# Reading a nanobody's grip on a ferredoxin, one change at a time

The surface covered here is a helix face beside a loop. Arg17, Tyr20, Glu21, Leu24, Asp25 and Lys28 line the helices, the strand residues Pro40 and Val41 sit nearby, and Ile7, Leu33, Asp42 and Cys43 come from loops. It mixes acidic, basic and greasy patches. The target is a bacterial (2Fe-2S) ferredoxin domain-containing protein, a type of domain that holds an iron-sulfur cluster.

Target sequence: MSVQFCIGGCCTRAGAREAYEALLDSLKEAGALGKVSVVPVDCVDMCSDAPVLRQLPDRKWARRVSPAWAARLGRDLAKDRRAR

The binder is a nanobody, numbered here by simple position along its chain.

Starting binder: QVQLQESGGGLVQAGDSLRLSCAASGRTYLLSIMGWFRQAPGKEREFVAGIETKGGRTHYADFVKGRFTISRDNVKNTVYLQMNSLKPEDTAVYYCAAAFGSLRIRREDYWAYWGQGTQVTVSS

Predicted complex (target, then binder):
């Protein structure tokens, strides 16, 4: 399982740091930091939708990712390693 | 949160050595690279050196030319900058910084956490 997370300049201005922290915190709390790969990626030209992330192999970006949404995603990924 | 605390700055003479330290605390598992930037009066902040938290790969700005060495104590989450053969043009505020990934490491806007800075002054 791999999650690409944009950390480019516009994503940072839109709150990517806080969402990234929340995602990784929830994975750590669930013991999944080694099982779920979170890959920081450069700007993807989606500034009006930032912060953005996507779960591979799905190539569509989740948009306007909040810290709360990211924390929930991390918990879900930790529980279901094959479905999401 | 991640907090970065620099120490070791001061006033030295040209040719002297100085060692800067930066201790990271908090959720340090978030960090992929730690490093140093500097800012001289009237100039933009510039990358000095970085060290990746996995594997210990090091990166240096061209002006370093082997005079500075970055290292890391993984147990303490502390990064050191050994600065040898200091010159007056090395006078600057040195900032510790940390980032989520090793992307465009020479650009300050890719670094998520910053210390308050420590002054290094090199007199002739």
């Amino acid at each position: 399982m791999s999650v690409q997370f944009c950390i480019g300049g516009c994503c940072t201005r839109a709150g990517a740091r806080e969402a990234y922290e929340a995602l990784l915190d929830s994975l750590k709390e669930a013991g999944a930091l080694g099982k779920v790969s979170v890959v920081p990626v450069d700007c993807v030209d989606m500034c009006s939708d930032a912060p953005v992330l996507r779960q591979l192999p799905d190539r569509k970006w989740a948009r306007r990712v909040s810290p709360a949404w990211a924390a929930r995603l991390g918990r879900d990924l930790a529980k279901d390693r094959r479905a999401r | 949160q991640v907090q970065l605390q620099e120490s070791g700055g001061g006033l030295v003479q040209a040719g002297d050595s100085l060692r800067l330290s930066c201790a990271a605390s908090g959720r340090t598992y978030l960090l992929s690279i730690m490093g140093w930037f500097r800012q001289a009066p009237g100039k933009e902040r510039e990358f000095v050196a970085g060290i990746e938290t996995k594997g210990g790969r090091t990166h240096y700005a061209d002006f370093v030319k082997g005079r500075f060495t970055i290292s890391r104590d993984n147990v303490k989450n502390t990064v050191y900058l050994q600065m040898n053969s200091l010159k007056p043009e090395d006078t600057a505020v040195y900032y510790c910084a940390a980032a989520f990934g090793s992307l465009r490491i020479r650009r300050e806007d890719y670094w998520a956490y910053w210390g308050q800075g420590t002054q290094v002054t090199v007199s002739s």

All structures and binding effects below are computed predictions; none has been measured.

In the starting model, the binder's CDR1 meets the helices: Arg27 forms salt bridges with Glu21 and Asp25, Tyr29 packs on Leu24, Lys28 and Leu33 while hydrogen-bonding to Asp25, and Leu30 rests on Tyr20, Glu21 and Leu24. CDR3 supplies Phe100 near Ile7, Arg17 and Tyr20, Leu103 on Ile7, Pro40 and Val41, Arg104 in a salt bridge with Asp42, Tyr110 beside Gly8 and Asp42, and Tyr113 by Arg17 and Glu21.

Each mutant is compared with the parent, the best design so far.

## R27K and L103H

What if CDR1 takes R27K while CDR3 takes L103H?

Prediction: this mutant is far more likely to bind than the starting design, by the model, and becomes the parent. Lys27 keeps both salt bridges, to Glu21 and Asp25. His103 stays on Val41 but trades Ile7 and Pro40 for Asp42. A polar ring probably suits a spot that is part greasy, part acidic, though the two changes arrive together. Elsewhere, Tyr110's backbone gains a hydrogen bond to Arg17, while Tyr113 loses its contacts with Arg17 and Glu21.

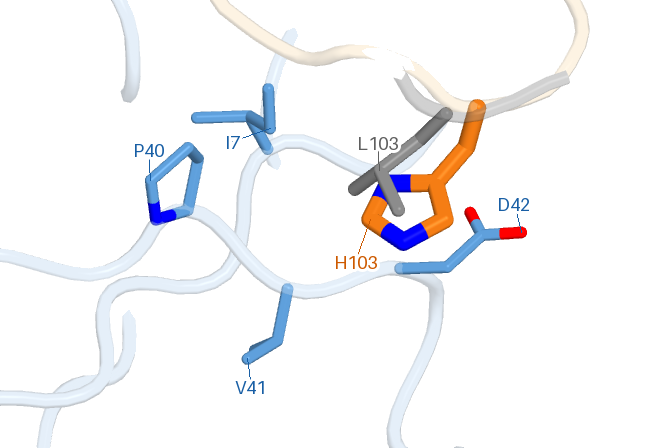
L103H, with the old binder side chain in gray, the new one in orange and target residues Ile7, Pro40, Val41 and Asp42 in blue. Here and below, any dashes link polar atoms that lie close in one sampled model; the text goes by what most predictions agree on, which may be fewer bonds.

## L30F and K54R

Can CDR1 accept L30F alongside K54R in CDR2?

Prediction: far less likely to bind, by the model, so the parent stays. Leu30 had been packing on Glu21 and Leu24, and Lys54 had no lasting contact with the target. The mutant gets no reliable placement, so there are no new contacts to read. Phenylalanine is greasy like leucine, and arginine keeps lysine's charge; the old contacts don't explain so large a drop.

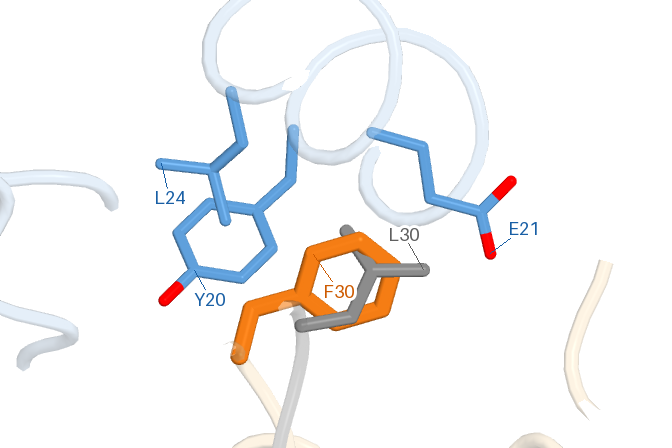
L30F, shown with target residues Tyr20, Glu21 and Leu24.

## G101H and R104Q

How does CDR3 fare with G101H and R104Q together?

Prediction: the model rates this mutant far less likely to bind, and the parent is kept. In the parent, Arg104 holds a salt bridge with Asp42, while Gly101 only grazes Ile7 and Pro40. Glutamine is neutral and cannot replace that salt bridge, which probably hurts. Histidine also adds bulk at 101, and with no trustworthy pose the two effects can't be separated.

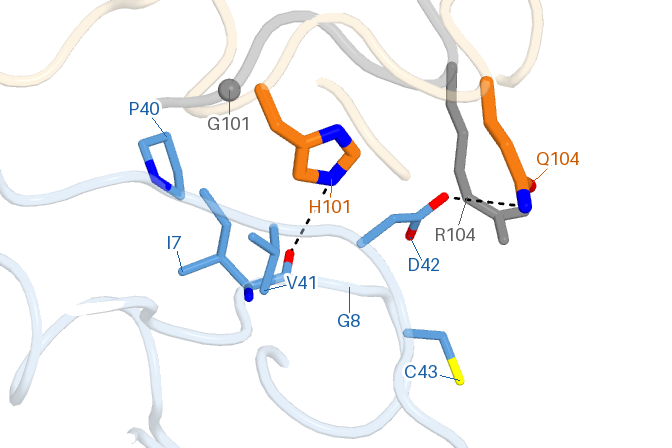
G101H and R104Q, near target residues Ile7, Gly8, Pro40, Val41, Asp42 and Cys43.

## Y29W and D109H

Would a larger ring at CDR1, Y29W, work with D109H in CDR3?

Prediction: by the model, binding is far less likely, and the parent is unchanged. Tyr29 packs on Leu24, Lys28 and Leu33 and hydrogen-bonds to Asp25. Tryptophan keeps an aromatic ring but is bulkier and lacks the hydroxyl, a plausible reason for trouble. Asp109, lightly touching Arg17, also gives up its negative charge. The model finds no dependable arrangement, leaving the blame unassigned.

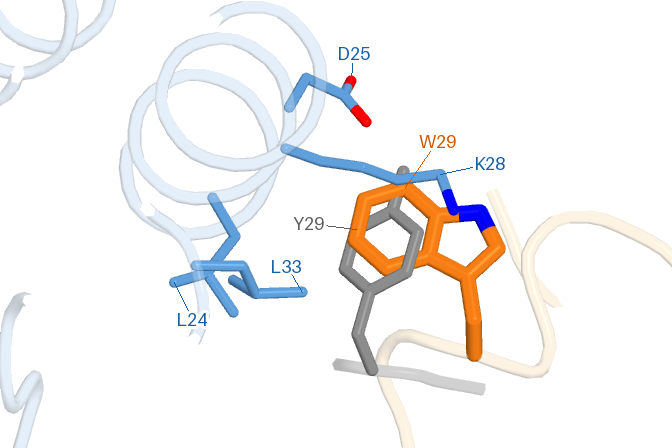
Y29W, with target residues Leu24, Asp25, Lys28 and Leu33.

## Y29R and Y110F

What do Y29R in CDR1 and Y110F in CDR3 do as a pair?

Prediction: this mutant is far less likely to bind, by the model; the parent carries on. Arginine gives up the ring that Tyr29 lays against Leu24 and Leu33, and brings positive charge close to Lys28, a likely poor fit. Tyr110 reaches Arg17 through its backbone, a bond that phenylalanine could in principle also make. The predicted pose is too uncertain to show whether it does.

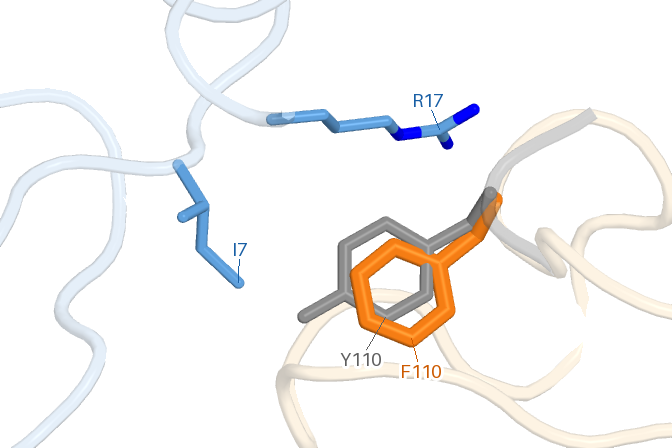
Y110F, laid onto the earlier design's pose, with target residues Ile7 and Arg17.

## K27Y, H103K and A112Y

Can three changes, K27Y in CDR1 with H103K and A112Y in CDR3, work at once?

Prediction: far less likely to bind, by the model, and the parent remains. Lys27 makes salt bridges with Glu21 and Asp25, which an uncharged tyrosine cannot do; that loss may matter. His103 had been touching Val41 and Asp42, and little Ala112 had been skimming Arg17. With three changes and no settled pose, none can be singled out.

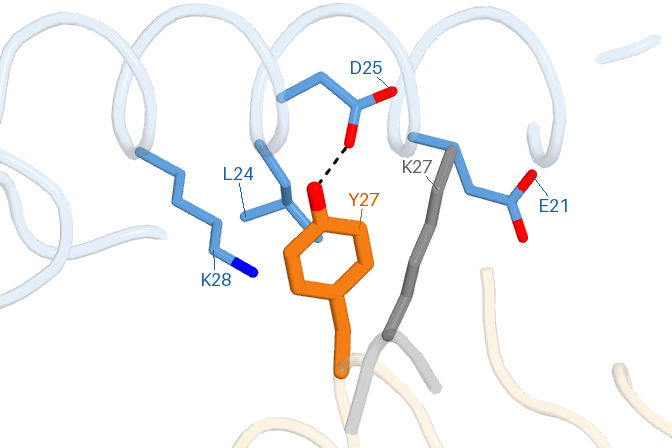
K27Y, shown against target residues Glu21, Leu24, Asp25 and Lys28.

## G101K and H103K

Do two new lysines in CDR3, G101K and H103K, help?

Prediction: the model makes this mutant far less likely to bind, so the parent holds. Lysine's charge might seem welcome near Asp42, but at 103 it replaces the ring that rests on Val41, and at 101 a long side chain replaces none at all, beside Ile7 and Pro40. Either could be costly. The model commits to no pose that would tell them apart.

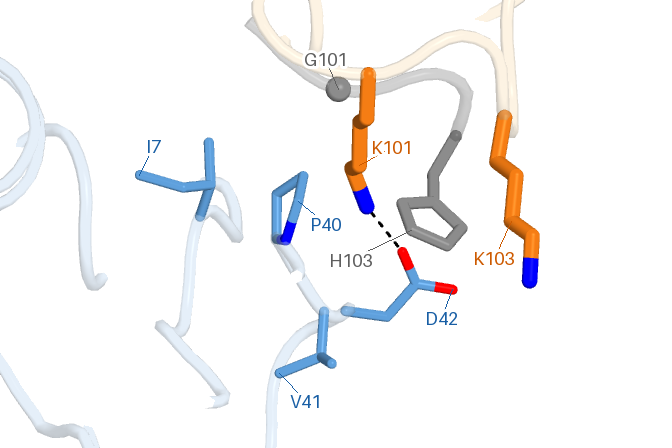
G101K and H103K, near target residues Ile7, Pro40, Val41 and Asp42.

## S32D and R104K

Is a positive charge at 104 enough, when R104K comes with S32D in CDR1?

Prediction: this mutant is far less likely to bind, by the model, and the parent stands. Lysine keeps the charge that Arg104 uses in its salt bridge with Asp42, but it is shorter, with a smaller charged group. Ser32, at the fringe near Tyr20 and Pro40, becomes acidic. Without a firm pose, the contacts leave the cause open.

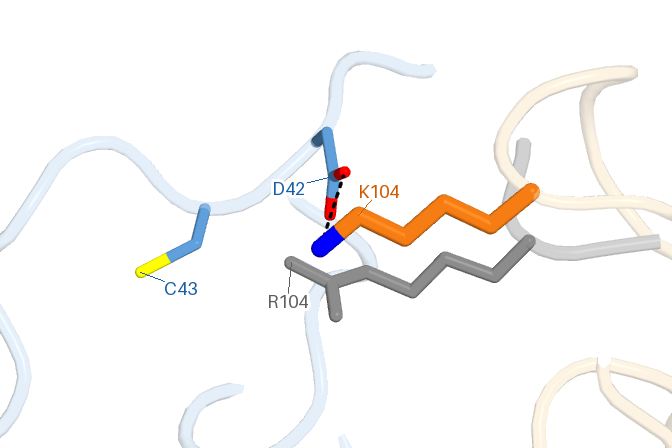
R104K, with target residues Asp42 and Cys43.

## L30Y and M34V

What if CDR1 carries L30Y and M34V?

Prediction: more likely to bind, by the model, and this mutant becomes the parent. Tyr30 keeps leucine's packing on Glu21 and Leu24, then adds contact with Asp25 and a hydrogen bond to it. The added polar reach is a likely benefit. Residue 34 has no lasting target contact either way, so its share is unknown. Tyr113 regains a hydrogen bond to Glu21 and Ala112 settles against Arg17, while Lys27 keeps only its Asp25 salt bridge.

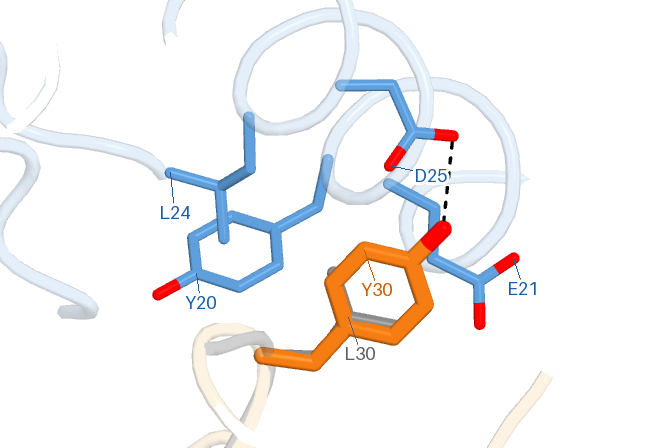
L30Y, shown with target residues Tyr20, Glu21, Leu24 and Asp25.

## A112W and Y113K

Can the end of CDR3 take A112W and Y113K?

Prediction: by the model, this mutant is far less likely to bind, and the parent is retained. Trp112 still packs on Arg17, as Ala112 did, but Lys113 loses Tyr113's hydrogen bond to Glu21. The backbone hydrogen bonds from Asp109 and Tyr110 to Arg17 disappear too. Tryptophan's bulk may disturb this stretch, though the lysine could share the blame.

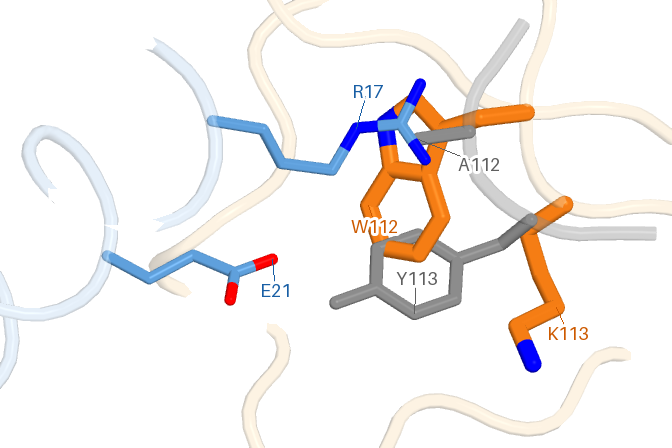
A112W and Y113K, with target residues Arg17 and Glu21.

## Y29E and H103N

Does an acid at CDR1, Y29E, pair well with H103N in CDR3?

Prediction: far less likely to bind, by the model; the parent is unchanged. Glu29 gains a salt bridge with Lys28 but puts its negative charge near Asp25, probably a poor trade for tyrosine's packing and hydrogen bond. Asn103 lacks histidine's ring and loses steady contact with Val41 and Asp42. The whole pose shifts, and the backbone bonds from 109 and 110 to Arg17 are lost.

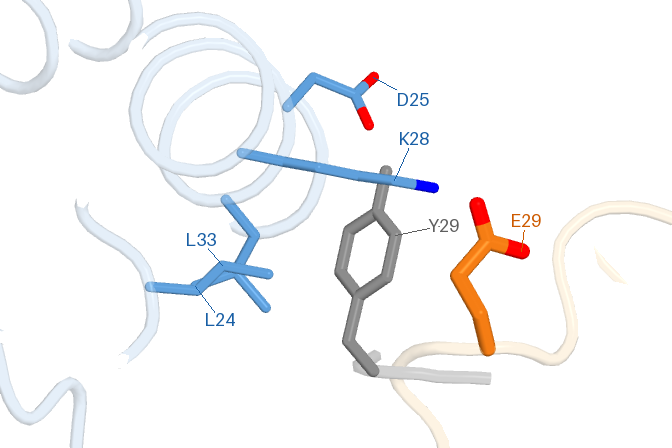
Y29E, near target residues Leu24, Asp25, Lys28 and Leu33.

## F100L, S102P and Y110S

What happens when CDR3 takes F100L, S102P and Y110S together?

Prediction: the model finds this mutant more likely to bind, and it becomes the parent. Leu100 still packs on Arg17 and Tyr20 but leaves Glu21. Pro102 comes just within reach of Pro40. Ser110 loses tyrosine's contact with Ile7 yet keeps the backbone hydrogen bond to Arg17, which needs no large side chain. Overall the contacts look slimmer, so they don't explain the gain.

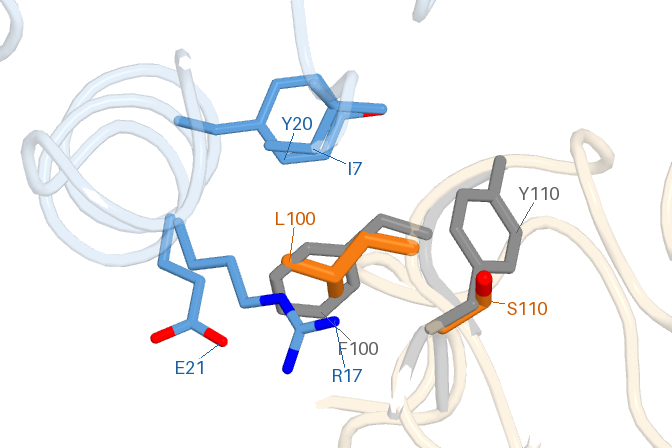
F100L and Y110S, with target residues Ile7, Arg17, Tyr20 and Glu21.

## Y30I and A112I

Can greasy side chains serve at both Y30I in CDR1 and A112I in CDR3?

Prediction: this mutant is far less likely to bind, by the model, and the parent stays. Ile30 still packs on Glu21 and Leu24 but loses Asp25, hydrogen bond included, as expected for a side chain with no polar group. Ile112 remains on Arg17, while Asp109's backbone bond to Arg17 goes. The larger residue at 112 may contribute as well.

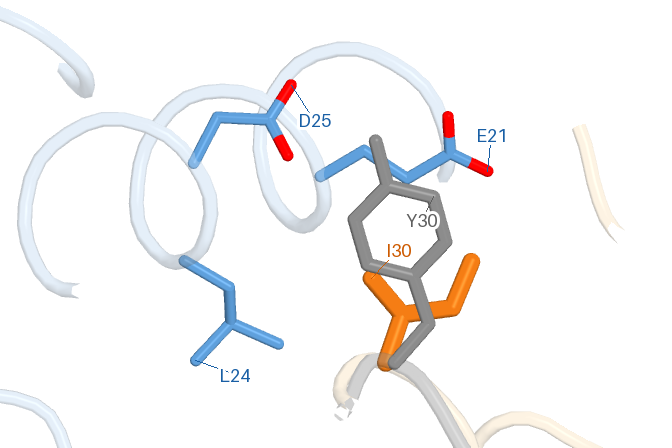
Y30I, shown with target residues Glu21, Leu24 and Asp25.

## K27N and Y30F

How much polar character can CDR1 give up, with K27N and Y30F?

Prediction: far less likely to bind, by the model, so the parent is kept. Lys27 has a salt bridge with Asp25, and Tyr30 a hydrogen bond to the same residue. Asparagine has no charge and phenylalanine no hydroxyl, so both links to Asp25 are probably lost. The model offers no sound pose to confirm it.

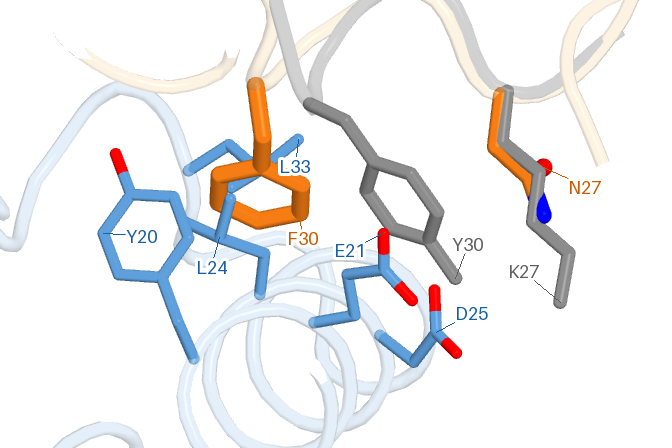
Y30F and K27N, laid onto the earlier design's pose, near target residues Tyr20, Glu21, Leu24, Asp25 and Leu33.

## Y29D, Y30N and H103F

What if Y29D and Y30N remove two CDR1 rings while H103F changes CDR3?

Prediction: by the model, the mutant is far less likely to bind, and the parent remains. Tyr29 and Tyr30 both pack on Leu24 and hydrogen-bond to Asp25. The replacements are small, and Asp29 would bring like charge towards Asp25, a probable penalty. Phe103 keeps a ring but not histidine's polarity near Asp42. No clear pose emerges to divide the blame.

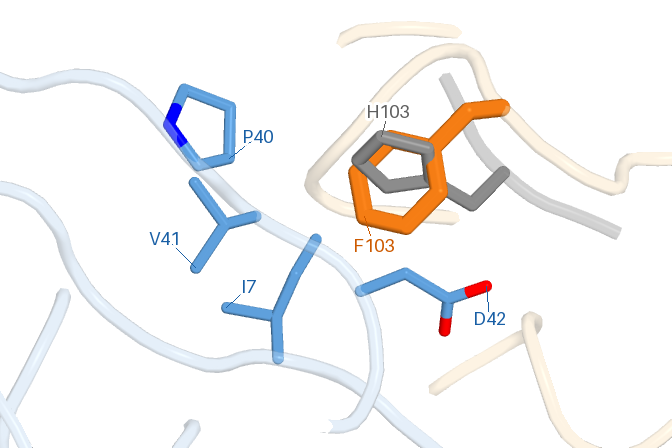
H103F, with target residues Ile7, Pro40, Val41 and Asp42.

## K27Y and L100M

Does K27Y fit this parent when L100M joins it?

Prediction: far less likely to bind, by the model, with the parent unchanged. Tyrosine cannot replace Lys27's salt bridge with Asp25, a likely loss. Methionine is greasy like Leu100, which packs on Arg17 and Tyr20, so its effect is harder to guess. The pose is too unsure to settle the matter.

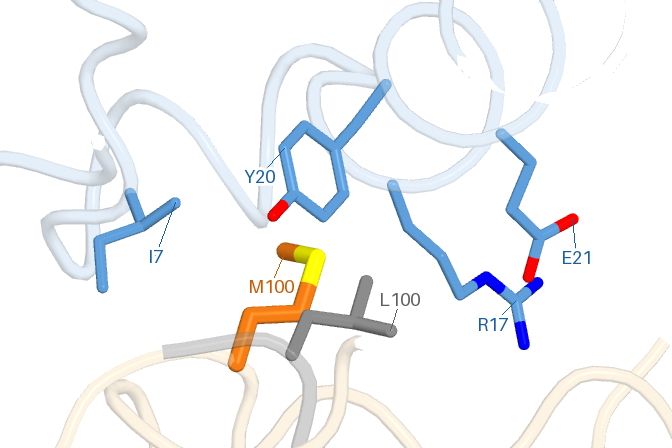
L100M, shown with target residues Ile7, Arg17, Tyr20 and Glu21.

## R104I and D109E

Can CDR3 trade charge for grease at R104I while D109E lengthens an acid?

Prediction: this mutant is far less likely to bind, by the model, and the parent stands. Ile104 still touches Asp42 but cannot form arginine's salt bridge, probably a real cost. Glu109 loses the backbone hydrogen bond to Arg17. Ala112's backbone picks up a bond to Arg17 and Tyr113 packs there, but these gains don't rescue the prediction.

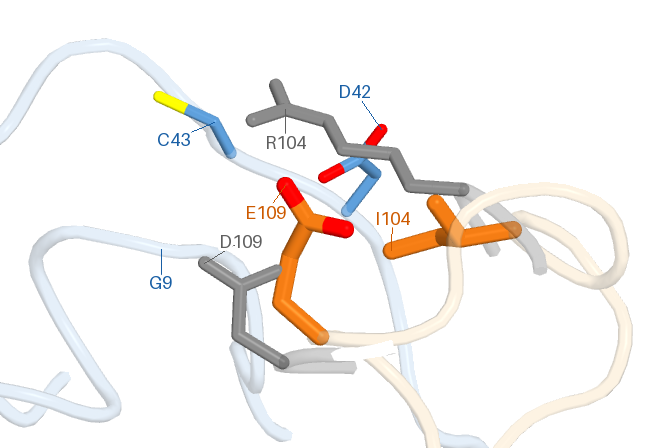
R104I and D109E, near target residues Gly9, Asp42 and Cys43.

## The final design

The best design is the F100L, S102P and Y110S mutant, which also carries R27K, L30Y, M34V and L103H. The model rates it far more likely to bind than the start.

Final binder: QVQLQESGGGLVQAGDSLRLSCAASGKTYYLSIVGWFRQAPGKEREFVAGIETKGGRTHYADFVKGRFTISRDNVKNTVYLQMNSLKPEDTAVYYCAAALGPHRIRREDSWAYWGQGTQVTVSS

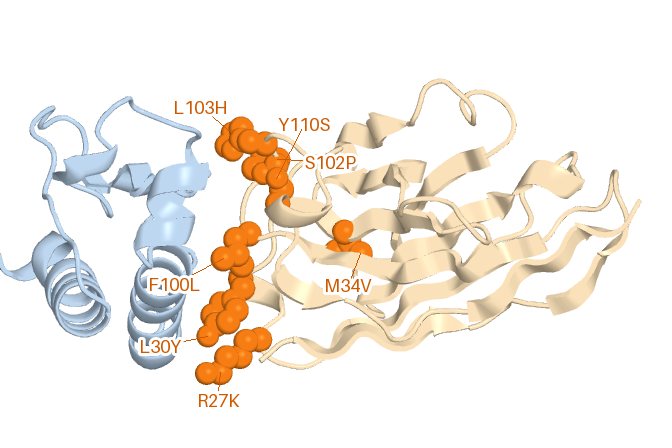
The whole final complex, with the target in pale blue, the binder in pale orange and the side chains that differ from the start as orange spheres.

## What this target wants from a binder

The predictions favor a CDR1 that meets Asp25 with both charge and polar rings. Position 27 wants a positive side chain; tyrosine and asparagine fared badly there. Position 29 favors tyrosine over tryptophan, arginine, glutamate or aspartate. Position 30 also favors tyrosine, which pairs packing on Leu24 with a hydrogen bond to Asp25; phenylalanine, isoleucine and asparagine all sat in failing mutants.

In CDR3, the predictions favor arginine at 104 for Asp42, with glutamine, lysine and isoleucine all faring poorly, and histidine at 103, where lysine, asparagine and phenylalanine did. Around Arg17, they favor leucine at 100, aspartate at 109 and small residues at 110 and 112, with Tyr113 reaching Glu21. Gly101 is best left without a side chain.

What to avoid is losing charge opposite Asp25 or Asp42, adding acid near Asp25, or crowding Arg17 from position 112. Every mutant combined changes, so each of these lessons is a leaning, not an isolated effect.